Client: The target is a DUF4269 domain-containing protein from Pontibacillus yanchengensis. Its sequence is: MYFDSLKKLQIGNEKQKKAYEAIRKLGIVRDLSAFHPIICGTIPIGIDVEASDLDIVCEVEDFDLFEQMVVHLYKKRKGFRVKRLTVKGIDSVKVNFFWEGLEFELFGQSVPSYLQPAFQHMVIEHYIMGKTPHIRAQVINLKTKGYKTEPAFCKVLELEGDPYEALLQYGKKEGIV

The starting design is a 63-residue minibinder: MLTEKQRRRINLLIAFLELEIGNIEIEIDALEDDDDDDDDDIIEELKSEKREAEFILEILKSL

The two are predicted to dock like this:
Amino acid sequence: MYFDSLKKLQIGNEKQKKAYEAIRKLGIVRDLSAFHPIICGTIPIGIDVEASDLDIVCEVEDFDLFEQMVVHLYKKRKGFRVKRLTVKGIDSVKVNFFWEGLEFELFGQSVPSYLQPAFQHMVIEHYIMGKTPHIRAQVINLKTKGYKTEPAFCKVLELEGDPYEALLQYGKKEGIV
Amino acid sequence: MLTEKQRRRINLLIAFLELEIGNIEIEIDALEDDDDDDDDDIIEELKSEKREAEFILEILKSL
Repeated sequence: MYFDSLKKLQIGNEKQKKAYEAIRKLGIVRDLSAFHPIICGTIPIGIDVEASDLDIVCEVEDFDLFEQMVVHLYKKRKGFRVKRLTVKGIDSVKVNFFWEGLEFELFGQSVPSYLQPAFQHMVIEHYIMGKTPHIRAQVINLKTKGYKTEPAFCKVLELEGDPYEALLQYGKKEGIV
Repeated sequence: MLTEKQRRRINLLIAFLELEIGNIEIEIDALEDDDDDDDDDIIEELKSEKREAEFILEILKSL
């Protein structure tokens, strides 16, 4: 199962087109290249809804340096805020701001970007929809009713327990991750 | 020949490289829209990085 080129967002749905242009105009991929950014979440895989934000996962070892850089680059953007937090015992940093009508959310941990949960969930979700295409519409329908992505997949797949753990275990069982 | 665990790790790396190639393409597009001649060397370096990633990607997909 292969990801389509991110360049194909240019010809995708309205939010995908907006996201592509917003990323390109901001220059965020180049600005953050030292932190190995990966564009993740619902927009790259085409299950976005109106409220969907643009998620970017980063590998961050020096949190002070990362924070100084994002403040320098994005402080003047509408709604800019940065906070440090702990997610399941792992030191993390989250950055939010608005640009070109989209909310950007940057998330950094001292973990390679391709090993972070957000990336693994996106890979699993993409695989499921490629294998069983009718699931895409079912997930989008649940998301428009207020479900978050991983809970929506778990409801459609009838997986029990914590949705984020259940979906990860599903992906391991299926040999995806 | 590959273990199940090795296959799963390779799948993650394939997905990662596909998205990295996309990042490079976005950077090239951003620089090509810019009417600044200073960007030509950067664009050529990015294109070279893309070719290297595509080569590695094809190797991983063949496993």

Where does it sit?

Consultant: Its first helix lies across a largely hydrophobic surface formed by target Phe3, Leu6, Ile38, Tyr114 and Phe119, with target Lys7, Arg24 and Arg30 toward one end. All structures and binding effects here come from computational prediction, and none is measured.

Client: What happens in the first trial, with binder Phe16→Tyr and Asp33→Lys?

Consultant: The pair is predicted to be neutral, so the starting design remains the incumbent. Tyr16 keeps the phenylalanine's contacts with target Ile38 and Tyr114. Lys33 rests against target Arg24, replacing a salt bridge with neighboring positive charges, and binder Asp29 loses its salt bridge to target Lys7. Neither bridge seems essential.

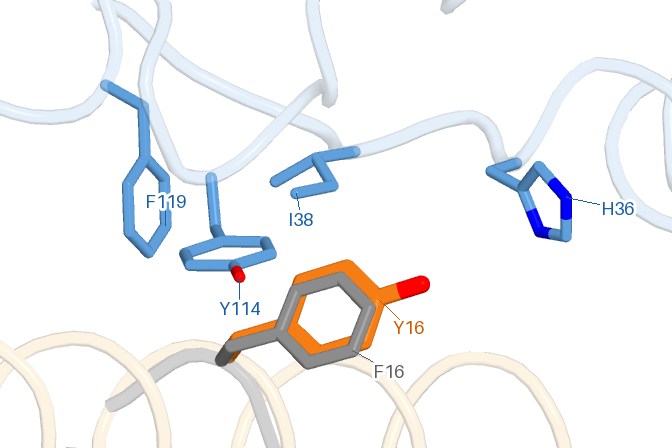
Binder Phe16→Tyr near target Ile38 and Tyr114, with the old side chain gray, the new one orange and target residues blue. The close-ups each come from a single predicted structure, whose polar contacts are dashed; the text counts only contacts that most of the models share.

Client: And Leu19→Gln with Ala30→Met?

Consultant: Predicted affinity falls, and the variant cannot be placed reliably. Leu19 lies among target Phe3, Leu6 and Phe119, where a polar amide probably fits poorly. The methionine, replacing an alanine beside target Arg24, could also contribute.

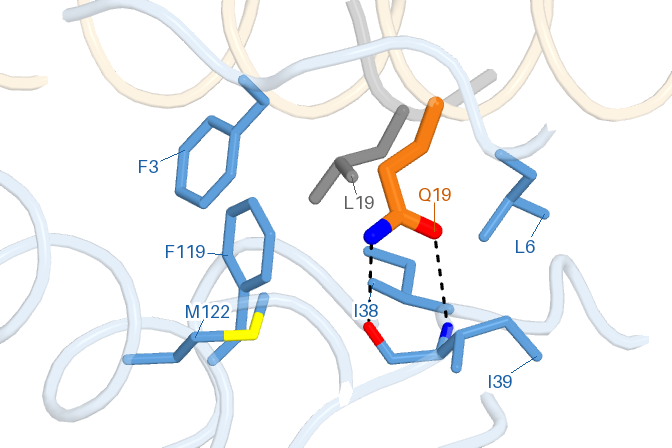
Binder Leu19→Gln among target Phe3, Leu6 and Phe119.

Client: How about Arg8→Phe with Glu25→Thr?

Consultant: Computed binding goes down, leaving the binder's position uncertain. In the incumbent, Arg8 touches target Gly175 and Val177, while Glu25 hydrogen-bonds to target Ser5 and meets Lys7. A rigid ring and a short threonine may not reproduce what those long, flexible side chains do.

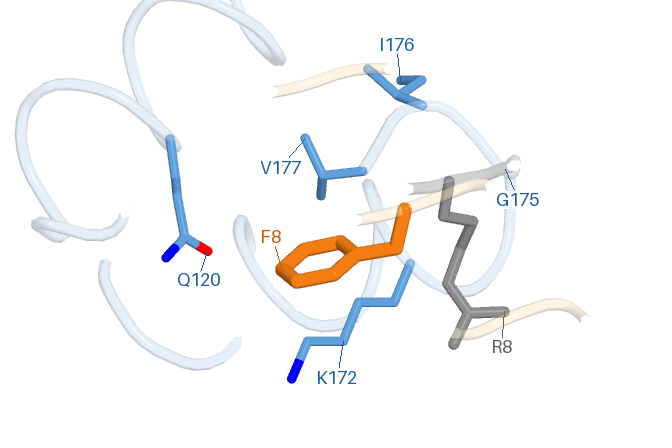
Binder Arg8→Phe near target Gly175 and Val177.

Client: What of Ala15→Glu with Asp33→Gln?

Consultant: They are predicted to be strongly deleterious, with no dependable structure. Ala15 sits against target Phe3, so glutamate may force bulk and charge into a tight, oily space. Gln33 cannot form the salt bridge to target Arg24, but the first trial loses that with no net cost, which makes position 15 the likelier cause.

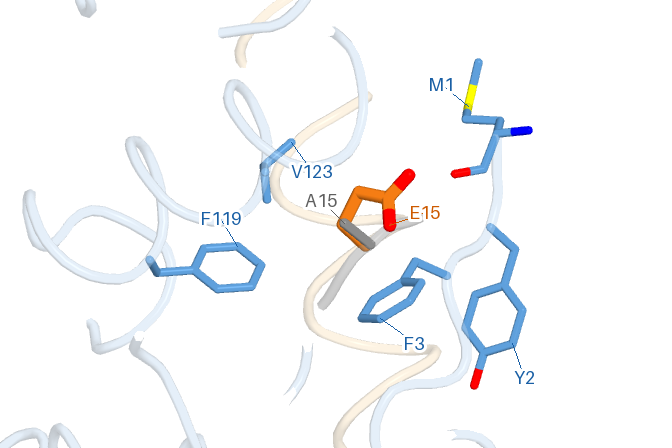
Binder Ala15→Glu near target Phe3 and Phe119.

Client: Suppose the substitutions are Arg8→Asp and Glu25→Asp?

Consultant: That variant is far inferior by the score, and its placement is unresolved. Both side chains get shorter, plausibly losing their reach to target Val177 and Ser5, respectively. Position 8 also reverses its charge.

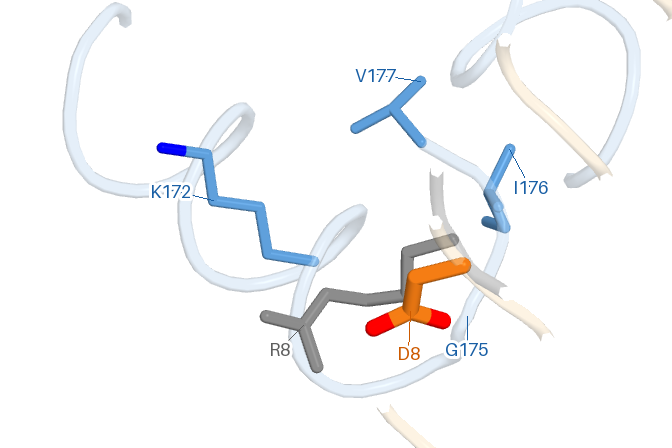
Binder Arg8→Asp near target Lys172, Gly175 and Val177.

Client: What about Ala15→Lys with Ile26→Glu?

Consultant: Predicted affinity falls steeply, and no trustworthy arrangement emerges. Ile26 nestles among target Leu6, Tyr20, Ile23 and Arg24, where burying an acid would be costly. Lysine likewise brings a long, charged chain toward target Phe3. Either could be responsible.

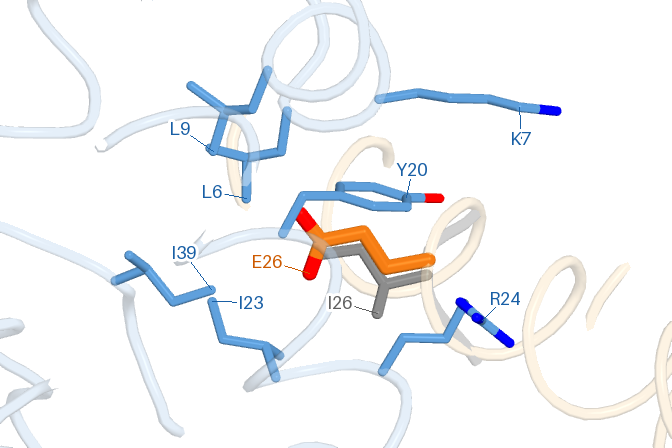
Binder Ile26→Glu, overlaid on the earlier design's pose, near target Leu6, Tyr20, Ile23 and Arg24.

Client: And Leu19→Met with Asp33→Lys?

Consultant: Computed binding goes up sharply, and this becomes the incumbent. Met19 keeps target Phe3 and Leu6, trading Phe119 for Ile38 and Ile39. Binder Phe16 now meets target Phe119, and binder Arg8 reaches target Lys172. Lys33 again sits by target Arg24, and the same two salt bridges go. Since Lys33 also appears in the neutral first trial, methionine's flexible reach is the likelier explanation, though it is not tested alone.

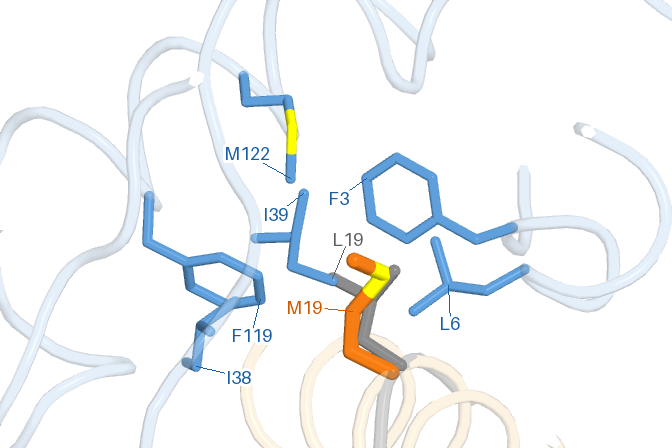
Binder Leu19→Met among target Phe3, Leu6, Ile38 and Ile39.

Client: From there, what do Ala15→Val and Glu18→Ile do?

Consultant: They are predicted to be severely damaging, and the binding geometry is unclear. Valine may crowd target Phe3 and Phe119, which Ala15 touches. Glu18 lies against target Tyr2 and Phe3 and hydrogen-bonds to the Phe3 backbone, a bond isoleucine's side chain cannot make. Both replacements also branch near the backbone, which helices tend to disfavor.

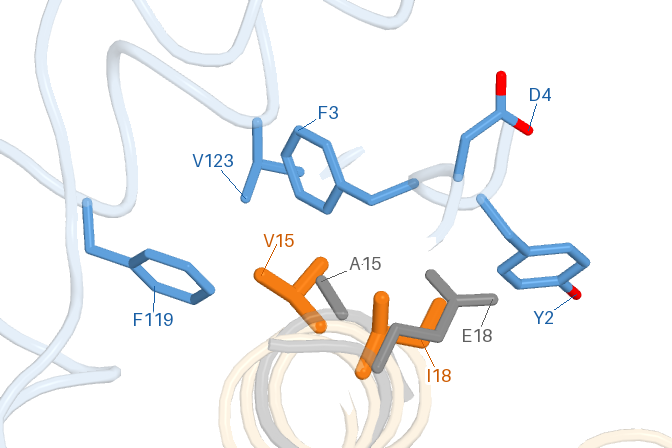
Binder Ala15→Val and Glu18→Ile, overlaid on the earlier design's pose, near target Tyr2, Phe3 and Phe119.

Client: How do Asn11→His and Ile26→Met fare?

Consultant: The design is much inferior by the score. Asn11 hydrogen-bonds to the backbone of target Gly175, whereas His11 bonds to target Tyr2 instead. Met26 keeps target Tyr20, Ile23 and Arg24 but misses Leu6. Binder Phe16 also loses target Phe119, and binder Lys61 loses target Tyr2, suggesting that the fit loosens in several places.

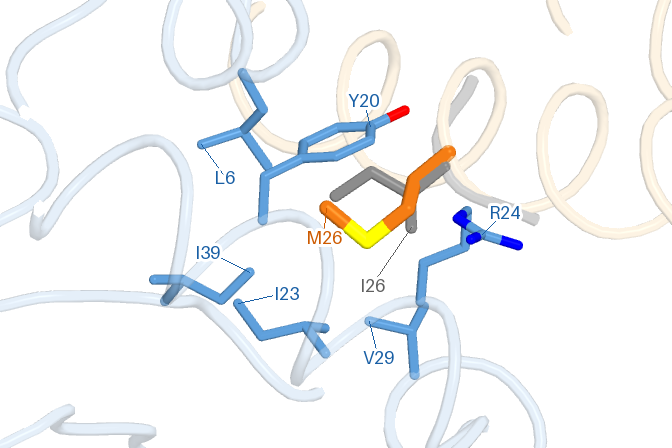
Binder Ile26→Met near target Leu6, Tyr20, Ile23 and Arg24.

Client: What about Leu12→Glu with Glu18→Ala?

Consultant: Computed binding goes down a long way, without a credible model of the complex. Leu12 covers target Phe119, Gln120 and Val177, a mostly nonpolar patch that probably disfavors charge. Alanine also gives up Glu18's hydrogen bond to target Phe3.

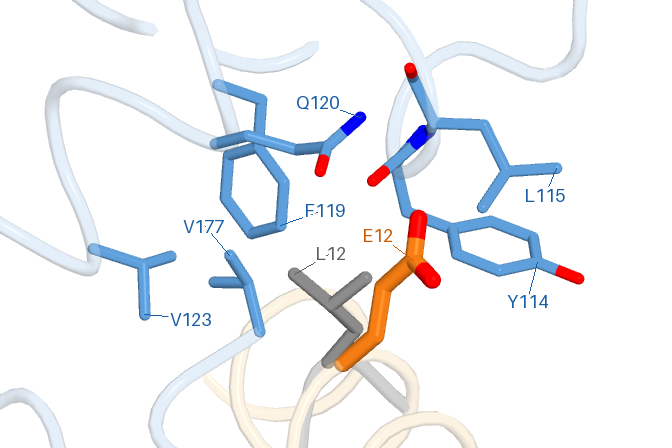
Binder Leu12→Glu, overlaid on the earlier design's pose, near target Phe119, Gln120 and Val177.

Client: And Ala15→Val with Glu25→Ser?

Consultant: This pairing is predicted to be deleterious. Val15 adds target Val123 to Phe3 and Phe119, but Ser25 holds neither target Ser5 nor Lys7. Binder Asp29 gains a salt bridge to target Arg24, while binder Arg8, Ile14 and Phe16 each lose a contact. Valine may be nudging the helix out of place.

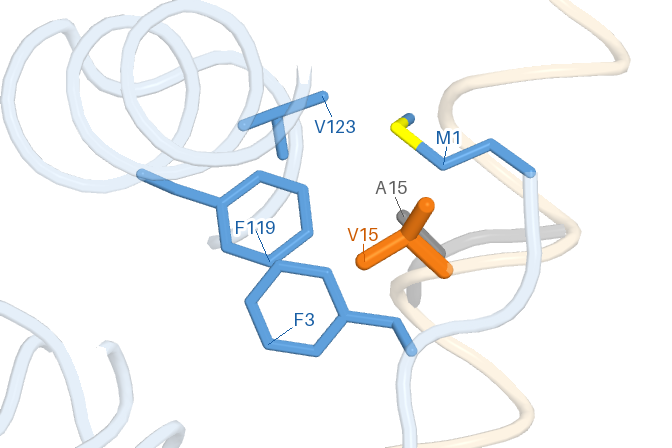
Binder Ala15→Val near target Phe3, Phe119 and Val123.

Client: What comes of Leu13→Ile with Ala30→Arg?

Consultant: Predicted affinity rises, and both substitutions are carried forward. Ile13 touches target Tyr114, as leucine does. Where alanine only grazes target Arg24, binder Arg30 lies against it, despite the nearby positive charge of the target's own Arg30. Binder Asp29 gains a salt bridge to target Arg24, and binder Glu27 loses target Val29. The added contact around Arg24 may help, but neither substitution is isolated.

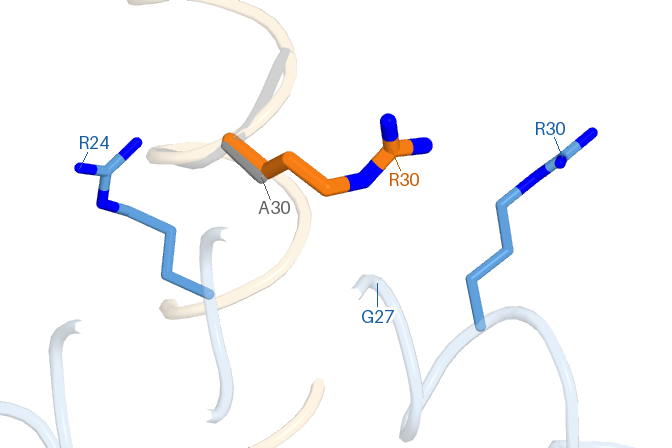
Binder Ala30→Arg near target Arg24, Gly27 and Arg30.

Client: And Glu20→Gln alone?

Consultant: It is predicted to be beneficial and joins the incumbent. Glu20 just brushes target Pro37, and Gln20 makes similarly faint contact with target His36, Pro37 and Ile38. That explains little, though removing a charge at the edge of a hydrophobic patch may help.

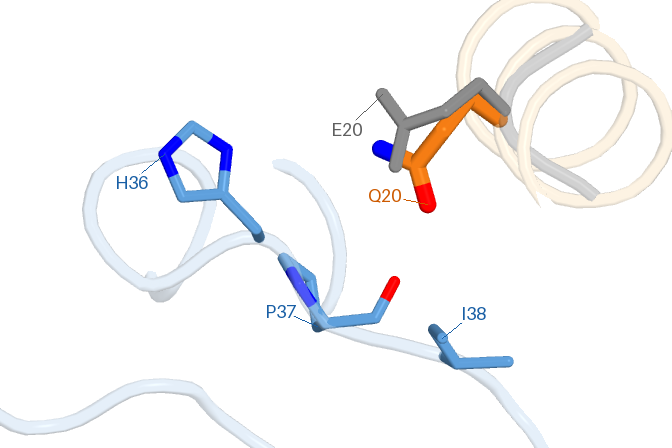
Binder Glu20→Gln near target His36, Pro37 and Ile38.

Client: What about Ile14→Phe with Arg30→Gln on the binder?

Consultant: The result is inferior by the score. Phe14 gives up isoleucine's contact with target Tyr2 and only skims Met1, while Gln30 has a weaker hold on target Arg24 than arginine does. Gains elsewhere, including a salt bridge from binder Glu27 to target Arg30, apparently do not compensate.

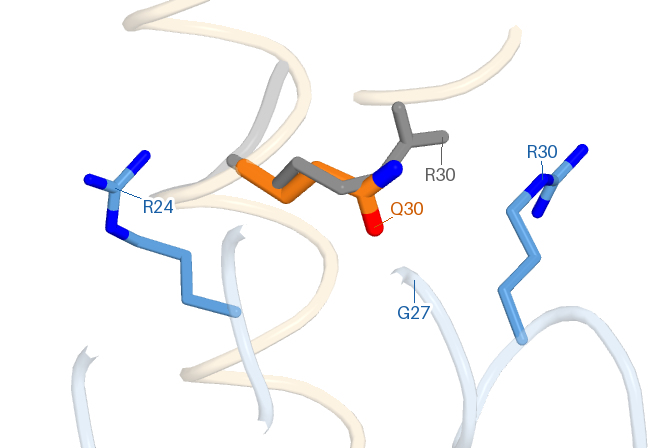
Binder Arg30→Gln near target Arg24, Gly27 and Arg30.

Client: How does Met19→Ile do?

Consultant: It is predicted to be highly damaging. Met19 now reaches target Phe3, Leu6, Ile38, Ile39 and Met122. Ile19 gains Phe119 but keeps only Phe3 and Ile38 of those. Binder Ala15 loses target Phe3, and hydrogen bonds from binder Asn11 to target Ile176 and from binder Glu25 to target Ser5 disappear. This pocket seems to need length and flexibility as well as hydrophobicity.

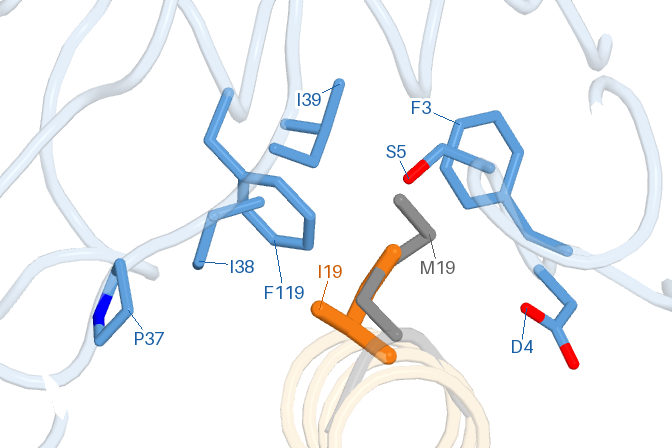
Binder Met19→Ile near target Phe3, Ile38, Ile39 and Phe119.

Client: And Phe16→Ile?

Consultant: Computed binding goes down substantially. Ile16 retains target Tyr114 and Phe119 but misses Ile38, and neighboring binder Arg9, Asn11 and Leu12 each lose an interaction. As tyrosine keeps Ile38 in the neutral first trial, an aromatic ring seems well suited to spanning this gap.

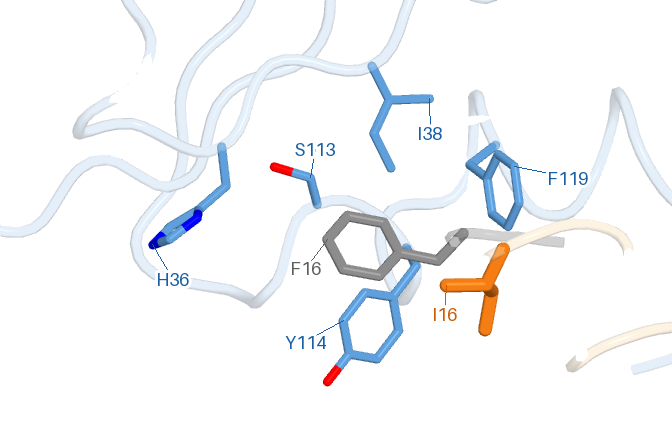
Binder Phe16→Ile near target Ile38, Tyr114 and Phe119.

Client: What about Met19→Val with Ile26→Arg?

Consultant: Predicted affinity falls heavily, and the binder finds no convincing position. Valine is probably too short to reach target Ile39 and Met122 as methionine does. Arginine brings charge into Ile26's largely hydrophobic niche, right beside target Arg24.

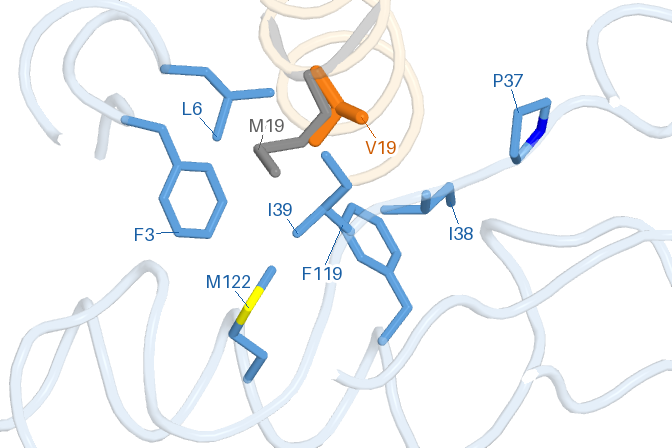
Binder Met19→Val, overlaid on the earlier design's pose, near target Phe3, Leu6, Ile39 and Met122.

Client: And Arg9→Thr with Glu18→Met?

Consultant: They are predicted to be tolerated, with no real change, so the incumbent stays. Thr9 loses arginine's contact with target Leu115, and binder Ile13 loses target Tyr114. Met18 still lies against target Phe3, without the hydrogen bond or the Tyr2 contact. That bond therefore looks dispensable, and the earlier losses with isoleucine or alanine here may reflect side-chain shape or the accompanying substitutions.

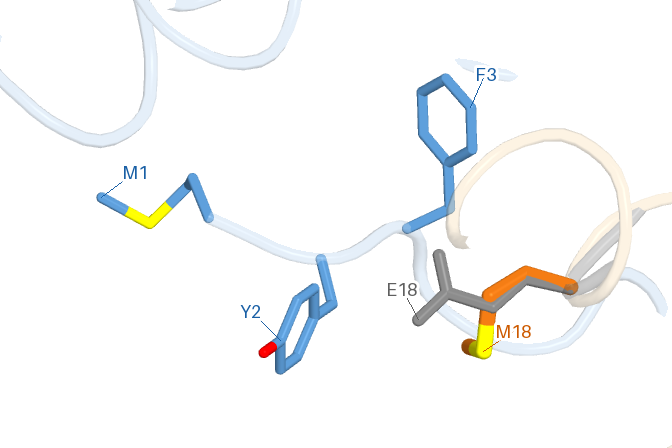
Binder Glu18→Met near target Tyr2 and Phe3.

Client: Which design is best overall?

Consultant: The one carrying Leu13→Ile, Leu19→Met, Glu20→Gln, Ala30→Arg and Asp33→Lys. It is far superior to the start by the score, and its interface is predicted with confidence. Its sequence is: MLTEKQRRRINLIIAFLEMQIGNIEIEIDRLEKDDDDDDDDIIEELKSEKREAEFILEILKSL

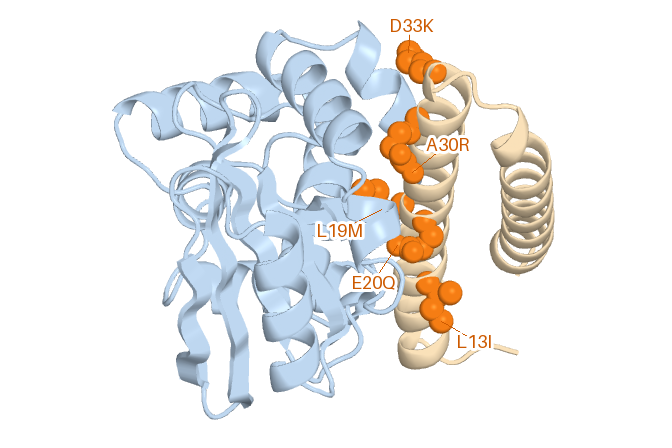
The final complex, with the target pale blue, the binder pale orange and side chains that differ from the start as orange spheres.

Client: So what does this target want from a binder?

Consultant: The predictions favor a helix with a closely fitted hydrophobic face. The clearest preferences are flexible methionine at binder position 19, reaching among target Phe3, Leu6, Ile38, Ile39 and Met122, and an aromatic ring at 16, spanning target Ile38, Tyr114 and Phe119. Neutral glutamine is also preferred to glutamate at 20.

Paired substitutions suggest, less firmly, keeping binder Leu12, Ile14 and Ile26 for nonpolar contact, a small alanine at 15, Asn11 and Glu25 for hydrogen bonds, and long side chains at 8, 18 and 30. The salt bridge from position 33 appears optional. The predictions argue against charge at 12, 15 or 26, shorter side chains at 25, and substitutions that put a short, branched residue at 16 or 19.